# A nanobody at the helix and strand edge of a Niabella acylphosphatase-like domain

One glutamate stands out on the helical face of the target, an acylphosphatase-like domain-containing protein from Niabella. It meets the starting nanobody in two ways, pairing with an arginine from CDR2 while lying against a phenylalanine from CDR3. Beside it, hydrophobic residues line the seam between the helix and the neighbouring strands.

Target sequence, possibly one domain of the full protein: MITIEISIKGAPVHAAILEQLEQKARELSITGTLTRNSDGTSVLLSSGTEADVTNYVNWFENLSRQQGFRPEVKNIAFKAFYKFSVS

Starting nanobody: QVQLQESGGGLVQAGGSLRLSCAASGRIFGLLNFGWFRKAPGKEREFVAAISRSGGSTYYADSVKGRFAFSRDNAKNTVYLQMNSLKPEDTAVYYCVAWLGFWLDELERSDYAYWGQGTQVTVSS

Modelled complex:
Amino acid sequence: MITIEISIKGAPVHAAILEQLEQKARELSITGTLTRNSDGTSVLLSSGTEADVTNYVNWFENLSRQQGFRPEVKNIAFKAFYKFSVS
Amino acid sequence: QVQLQESGGGLVQAGGSLRLSCAASGRIFGLLNFGWFRKAPGKEREFVAAISRSGGSTYYADSVKGRFAFSRDNAKNTVYLQMNSLKPEDTAVYYCVAWLGFWLDELERSDYAYWGQGTQVTVSS
């Protein structure tokens, strides 16, 4: 089990994108959070097996290219989540 | 953390071949993109080759296209650069690099990239 942190700066994540993130997380058994901070950044935490997180990150990379996101991507210490949540 | 260990460098005659290896430690090998850069004395570090985390895309500098082949072996947590038809101009220290981000220009930031210590390749005429 691993956790990957993806930080999106400078651009809001629109509601339609939030729905895609949640749908794909369910499909790939990803738990975690998407959090919008007051400074305009959005932070996506994705937890799961190495294989499941790899598939989710690959999918998100394609989405990022389509949307013009240039996120920062980090491996962080594993965090357990009950489900995937948006706040 | 990811640690990278290069091997396979050495001295070779022009026209010869070498295979560089880069072994990666850690649990995120499958999430990493890999690349090779090289640094010759008196020159700036230059891009040589990259391979995507999925393995579906490889990229080469024009100077090495058709002569170098980049591959990955997920079972061994290792990537390889097969270097054929070597020229004296290929003489350099070759560095393995790995990164989680989505774009090559992120390699220059430490948050995005892990760098090996380099392996010397010397091609004599």
């Amino acid at each position: 089990m691993i956790t990957i942190e993806i930080s999106i700066k400078g651009a809001p994540v629109h509601a339609a994108i939030l729905e895609q993130l949640e749908q794909k997380a369910r499909e790939l058994s990803i738990t975690g959070t998407l959090t919008r901070n007051s400074d305009g950044t959005s932070v996506l935490l994705s937890s799961g097996t190495e294989a499941d997180v790899t598939n989710y990150v690959n999918w998100f990379e394609n989405l990022s290219r389509q949307q013009g996101f240039r996120p920062e991507v980090k491996n962080i210490a594993f965090k357990a989540f009950y489900k995937f949540s948006v706040s | 953390q990811v640690q990278l260990q290069e091997s396979g460098g050495g001295l070779v005659q022009a026209g010869g071949s070498l295979r560089l290896s880069c072994a990666a430690s850690g649990r995120i090998f499958g999430l990493l993109n890999f690349g090779w850069f090289r640094k010759a004395p008196g020159k700036e570090r230059e891009f040589v080759a990259a391979i995507s985390r999925s393995g579906g895309s490889t990229y080469y500098a024009d100077s090495v296209k058709g002569r170098f082949a980049f591959s990955r072996d997920n079972a061994k947590n290792t990537v390889y650069l097969q270097m054929n038809s070597l020229k004296p101009e290929d003489t350099a220290v070759y560095y393995c690099v790995a990164w989680l981000g989505f774009w090559l220009d992120e390699l220059e930031r430490s948050d995005y990239a892990y760098w090996g210590q380099g392996t010397q390749v010397t091609v004599s005429s």

All structures and effects on binding described here are computed predictions, and none is an experimental measurement. Residues are numbered sequentially along each chain, without an antibody numbering scheme. Each design is built on and compared with the parent sequence, meaning the best design so far.

At the start, binder L31 rests on target I4, T54 and V57, and binder I28 on target N75. Binder R53 forms the salt bridge with that glutamate, target E61, while binder F102 sits among target V57, F60, E61, S64, P71 and V73. Next to it, binder W103 covers the end of the helix and the following loop.

## CDR1 and the start of the helix

The first design, R27->S + L31->I + G101->M, comes out behind in the prediction. Binder R27 had a salt bridge with target E50 and a hydrogen bond to the backbone of target M1, and serine keeps neither. Binder I31 retains the leucine's partners and adds target V53. Binder M101 reaches target F60, E61 and V73, while binder F102 loses target V57 and F60, suggesting competition for one hydrophobic surface. The cost cannot be assigned to one substitution, and the starting sequence remains the parent.

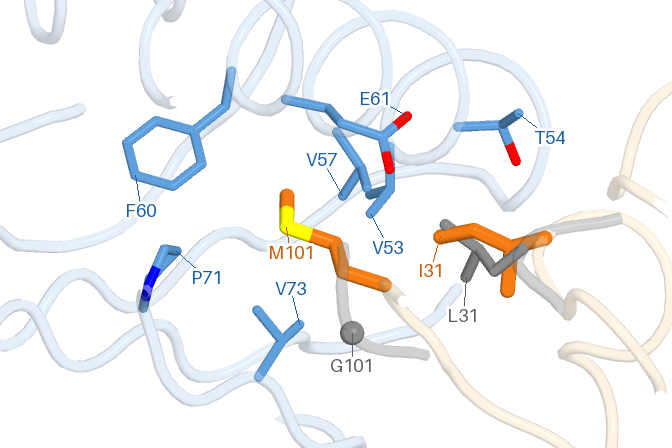
L31->I + G101->M near target V53, T54, V57, F60 and E61, with old side chains gray, new ones orange and target residues blue. Each close-up shows one of several predicted models, with close polar atoms joined by dashes; the text goes by what most predictions agree on, which may be fewer bonds.

G30->S + W99->D scores above the parent sequence and replaces it. Where glycine only grazed target T54, binder S30 lies against it and hydrogen-bonds to target E50 and T54. The pose shifts, bringing the backbone of binder F29 and S30 onto target E50, and binder I28 onto target I2. A small hydroxyl plausibly suits this polar end of the helix. Binder position 99 has no stable contact before or after, although an indirect contribution is possible.

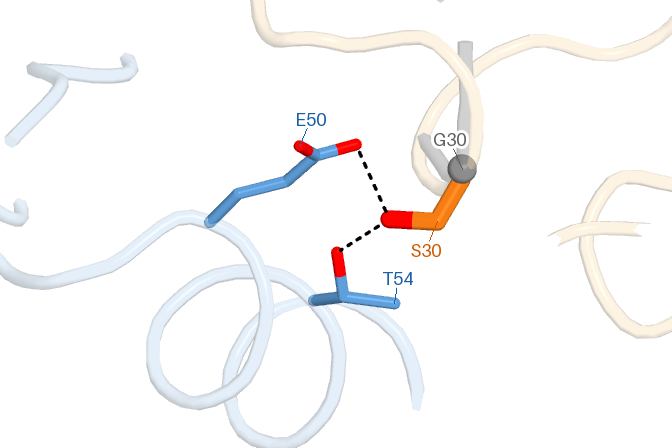
G30->S beside target E50 and T54.

I28->T is predicted to be strongly deleterious. Binder T28 still touches target N75 but no longer reaches target I2. Threonine keeps the branched shape of isoleucine while being shorter and more polar, so the loss probably reflects a need for hydrophobic bulk against these strands.

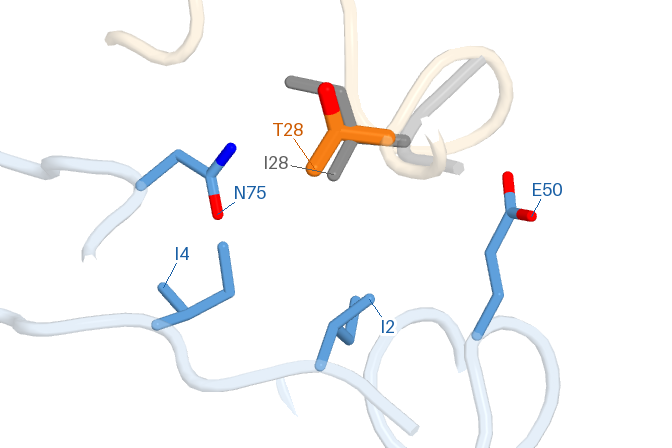
I28->T among target I2, I4, E50 and N75.

With R27->I + S30->H + W103->K, predicted affinity is far lower. In the parent, binder R27 now only brushes the target, S30 bonds to target E50 and T54, and W103 makes backbone hydrogen bonds with target E61 and R65. The variant cannot be placed reliably, so there are no new contacts to explain the result.

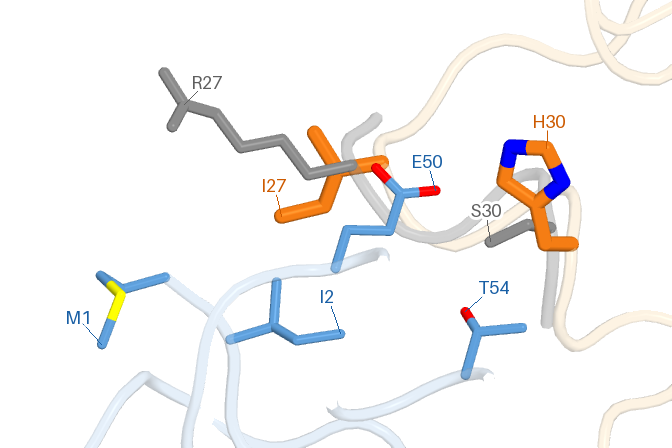
S30->H + R27->I near target M1, I2, E50 and T54.

L31->V alone scores far below the parent sequence. Binder L31 spans target I4, V53, T54 and V57, whereas valine retains only T54 and V57. Binder I28 also loses target I2. Being a carbon shorter, valine seems to stay on the helix surface without filling the seam beside it.

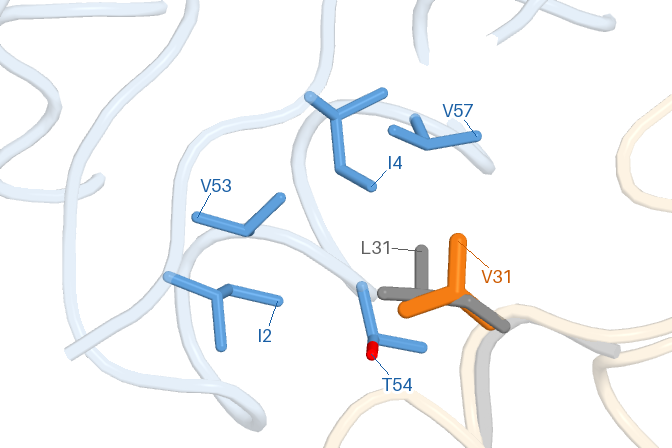
L31->V against target I2, I4, V53, T54 and V57.

The design I28->A + D105->E comes out well behind. Binder A28 makes only glancing contact with target I2 and N75, and the acid at binder position 105 switches its salt bridge from target R70 to R65. Given the threonine result, lost packing at position 28 is the likelier cause, though it is not isolated here.

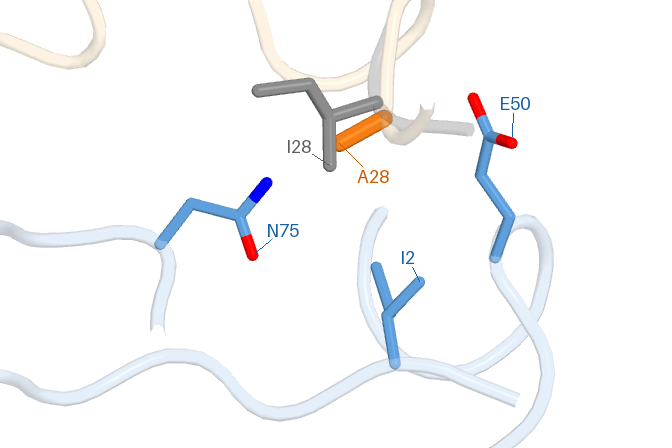
I28->A beside target I2, E50 and N75.

## The helix face and its flanks

L31->W + R53->E is predicted to be highly deleterious, and no dependable arrangement of the complex emerges. Judging from the parent, tryptophan may be too large for the seam that binder L31 occupies. Glutamate at binder position 53 would also replace the salt bridge to target E61 with a like charge. Either change could be responsible.

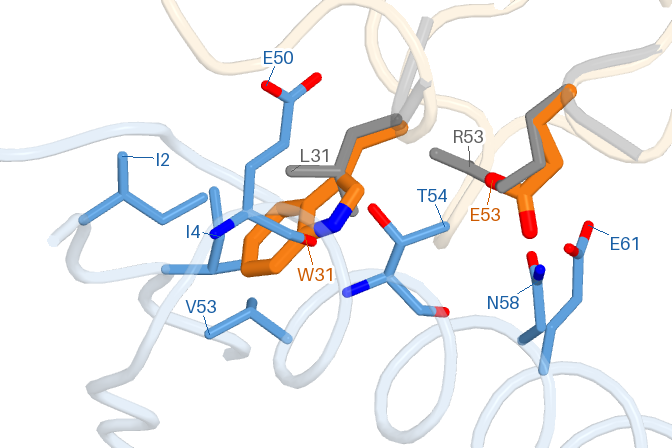
L31->W + R53->E laid onto the parent's pose, near target I4, V53, T54, N58 and E61.

S30->T + L104->W is neutral in the prediction and is not carried forward. Binder T30 reproduces the serine's hydrogen bonds to target E50 and T54, as expected of another small hydroxyl residue. Binder W104 adds target S64 to the leucine's contact with target R65, with no evident net benefit.

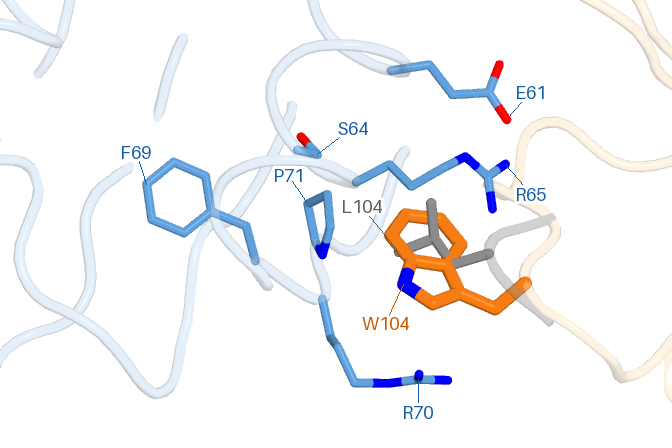
L104->W near target E61, S64, R65 and R70.

For I28->Y + F29->Y + W103->K, predicted affinity is much lower. The parent has binder I28 against target I2 and N75, with backbone hydrogen bonds linking binder F29 to target E50 and binder W103 to target E61 and R65. Both ends of the interface change at once, and the resulting pose is too uncertain to show which suffers.

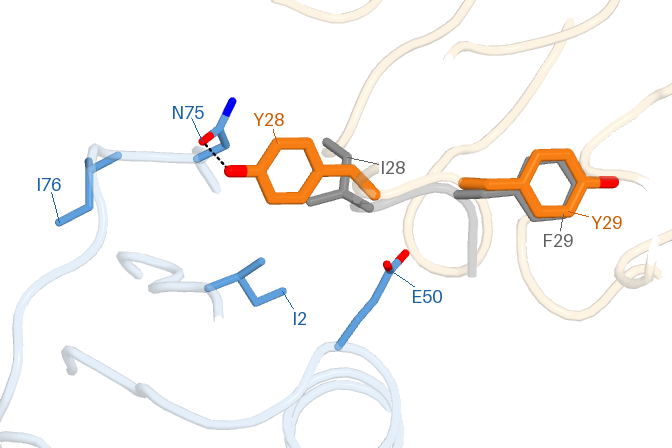
I28->Y + F29->Y near target I2, E50, N75 and I76.

I28->L + S30->N + L31->V falls far behind the parent sequence, again without a trustworthy pose. These fairly conservative substitutions alter the CDR1 side chains that face target I2, E50 and the seam. Valine at binder position 31 is already costly alone, so little can be concluded about the other two.

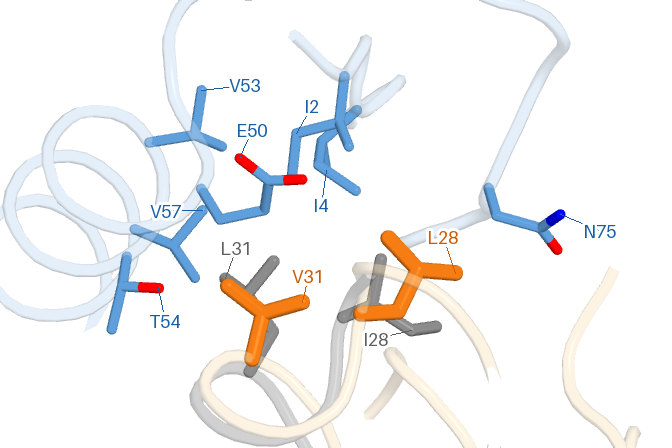
L31->V + I28->L among target I2, I4, V53, V57 and N75.

L31->Y + R53->K + E108->Q scores far below the parent, and its placement on the target is unresolved. Lysine preserves the charge that pairs with target E61, though not arginine's reach, and binder E108 had no lasting contact to lose. An aromatic ring crowding the site of binder L31 is a plausible but unproven explanation.

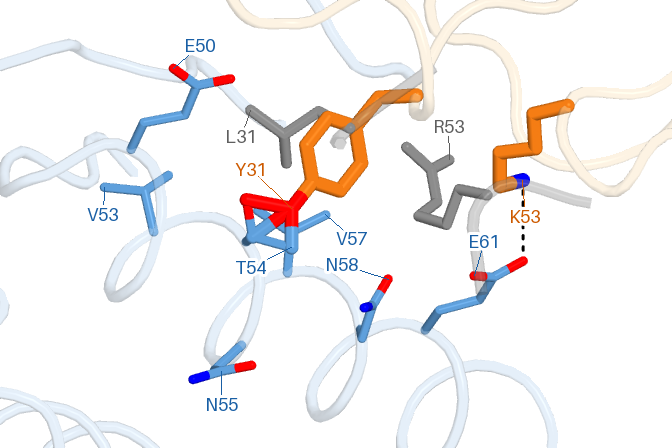
L31->Y + R53->K along target V53, T54, V57, N58 and E61.

The pair R53->Q + F102->Y is strongly deleterious in the prediction, which offers no reliable complex. Glutamine lacks the charge that binder R53 presents to target E61. Tyrosine adds a hydroxyl where binder F102 is surrounded by target V57, F60, P71 and V73, and burying a polar group without a partner is generally costly. The two effects cannot be separated.

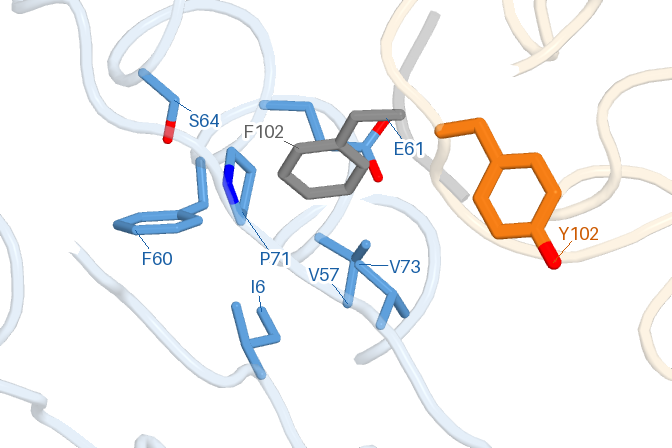
F102->Y among target I6, V57, F60, S64, P71 and V73.

Predicted affinity is also far lower for R27->K + L31->M. Binder M31 touches the same target residues as leucine, and binder K27 settles on target I2. However, binder I28 loses that same I2, and the backbone of binder F29 and S30 lets go of target E50. One or both substitutions apparently disturb the seating of CDR1.

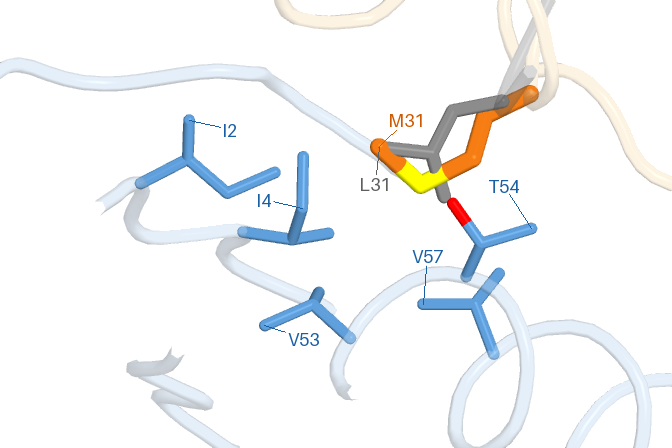
L31->M against target I2, I4, V53, T54 and V57.

## The two ends of the helix

W103->Y comes out ahead in the prediction and enters the parent sequence. Tryptophan was held mainly through backbone hydrogen bonds. Binder Y103 nestles against target E61, S64, R65 and P71, and hydrogen-bonds to target S64 and to the backbone of target S64, R65 and F69. Binder D105 gains a salt bridge with target R65 as binder L104 leaves it. The smaller ring with its hydroxyl appears to suit the end of the helix, where backbone groups are often free to take a partner.

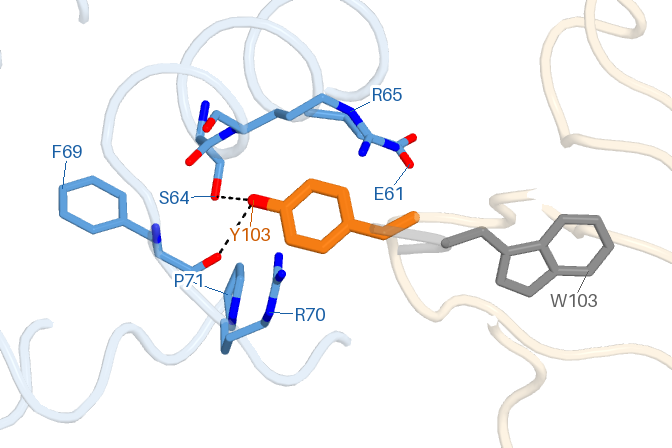
W103->Y among target E61, S64, R65, F69 and P71.

S30->L + L31->I + A113->S scores level with this parent and is not retained. Binder L30 keeps the backbone bond to target E50 and trades serine's side-chain hydrogen bonds for packing against target E50, A51 and T54. Binder I31 holds target I4 and T54 but loses V53 and V57, while binder position 113 stays out of contact. The hydroxyl at position 30 thus seems dispensable, although gains and losses may be cancelling.

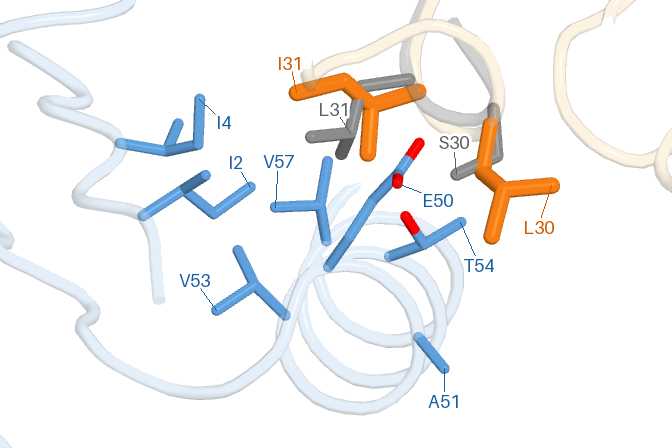
L31->I + S30->L near target I4, E50, A51, T54 and V57.

R27->L + S30->Y + Y103->H comes out far behind. Binder L27 meets target I2, and binder Y30 retains target T54 and the backbone bond to target E50. Binder H103, however, merely skims target E61, and the salt bridge from binder D105 to target R65 disappears. Loss of the tyrosine's network is the most visible cause, perhaps because histidine is too short to reach the same partners, but the CDR1 changes may contribute.

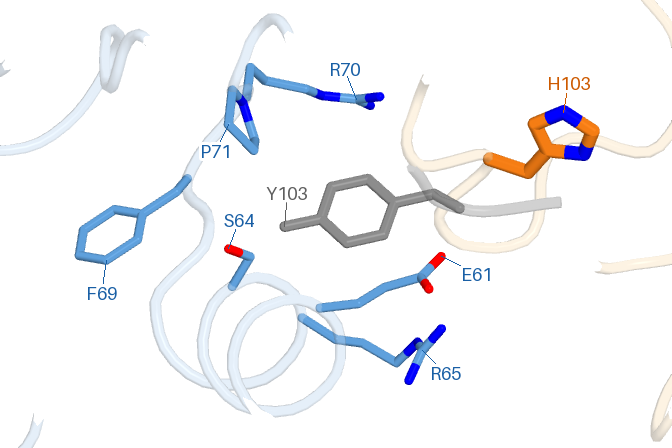
Y103->H near target E61, S64, R65, F69 and P71.

R27->H + I28->Y + Y103->E is predicted to be severely deleterious. Binder E103 keeps only the backbone bond to target E61, and a carboxylate cannot donate hydrogen bonds as tyrosine does. In CDR1, binder H27 and Y28 both lie on target I2, while binder L31 withdraws from target I4 and V53. The damage may therefore arise at either end of the site.

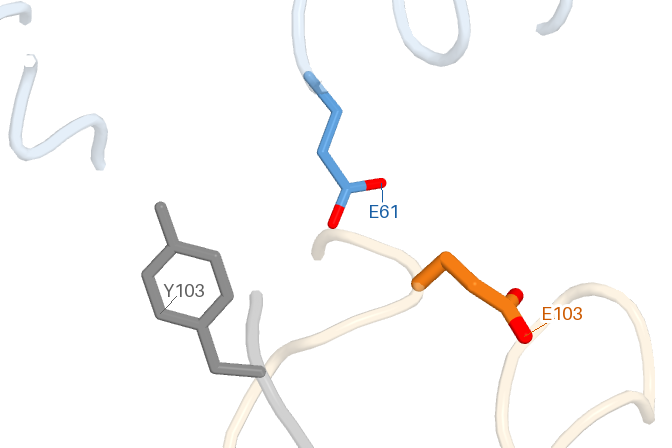
Y103->E beside target E61, with the old binder laid onto the new pose.

With S30->L + E108->R + Y112->W, predicted affinity is higher, and all three substitutions are kept. Binder L30 gives up serine's side-chain hydrogen bonds, rests against target E50 and T54, and preserves the backbone bond to E50. Binder positions 108 and 112 have no persistent target contact in either parent or variant. Because L30 also appears in a neutral design, the contacts do not settle where the gain comes from.

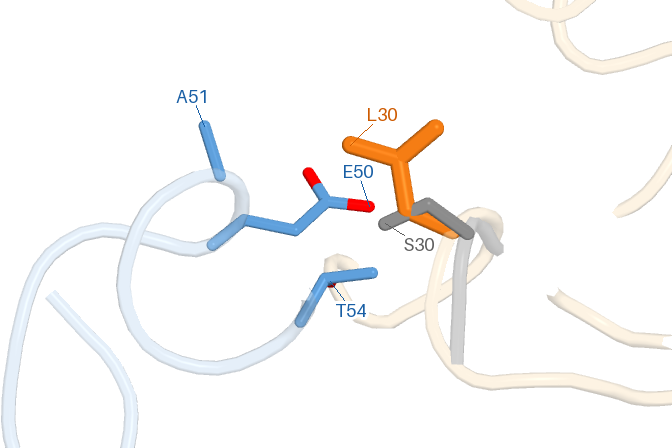
S30->L beside target E50, A51 and T54.

## The interface as a whole

This last design is the best overall. It carries G30->L + W99->D + W103->Y + E108->R + Y112->W relative to the start, scores far above it, and has a confidently predicted interface.

Final nanobody: QVQLQESGGGLVQAGGSLRLSCAASGRIFLLLNFGWFRKAPGKEREFVAAISRSGGSTYYADSVKGRFAFSRDNAKNTVYLQMNSLKPEDTAVYYCVADLGFYLDELRRSDWAYWGQGTQVTVSS

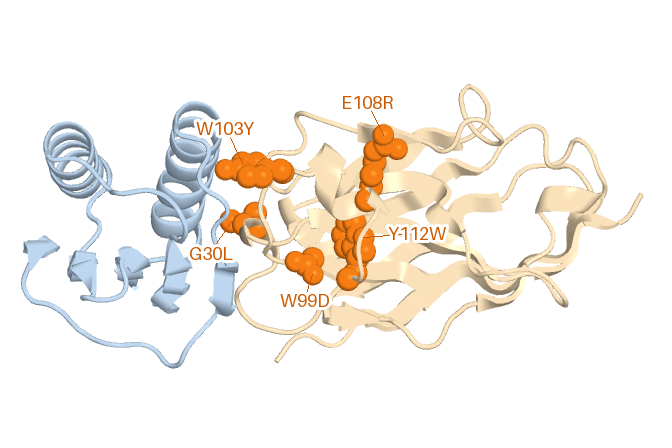
The final complex, with the target pale blue, the binder pale orange and side chains that differ from the start as orange spheres.

In CDR1, the predictions favor aliphatic side chains of closely matched size: binder I28 against target N75, and binder L31 across target I4, V53, T54 and V57. Isoleucine at position 31 is tolerated in one combination. The backbone of binder residues 29 and 30 is best kept on target E50, while the side chain at 30 can be serine, threonine or leucine.

Further along the helix, the favored binder pairs R53 with target E61, lays L100 on target V73, K74 and N75, and places F102 in the hydrophobic patch around target F60. Tyrosine at binder position 103, which both packs and hydrogen-bonds at the end of the helix, is the only substitution predicted to be beneficial in isolation. Acidic binder D105 and E106 complement target R65 and R70 at the rim.

The predictions argue most directly against a shorter, polar residue at binder position 28 and a shorter one at 31. On the weaker evidence of combined substitutions, they also disfavor aromatics or methionine at 31, replacement of R53, added bulk at 101, a hydroxyl on F102, and lysine, histidine or glutamate at 103.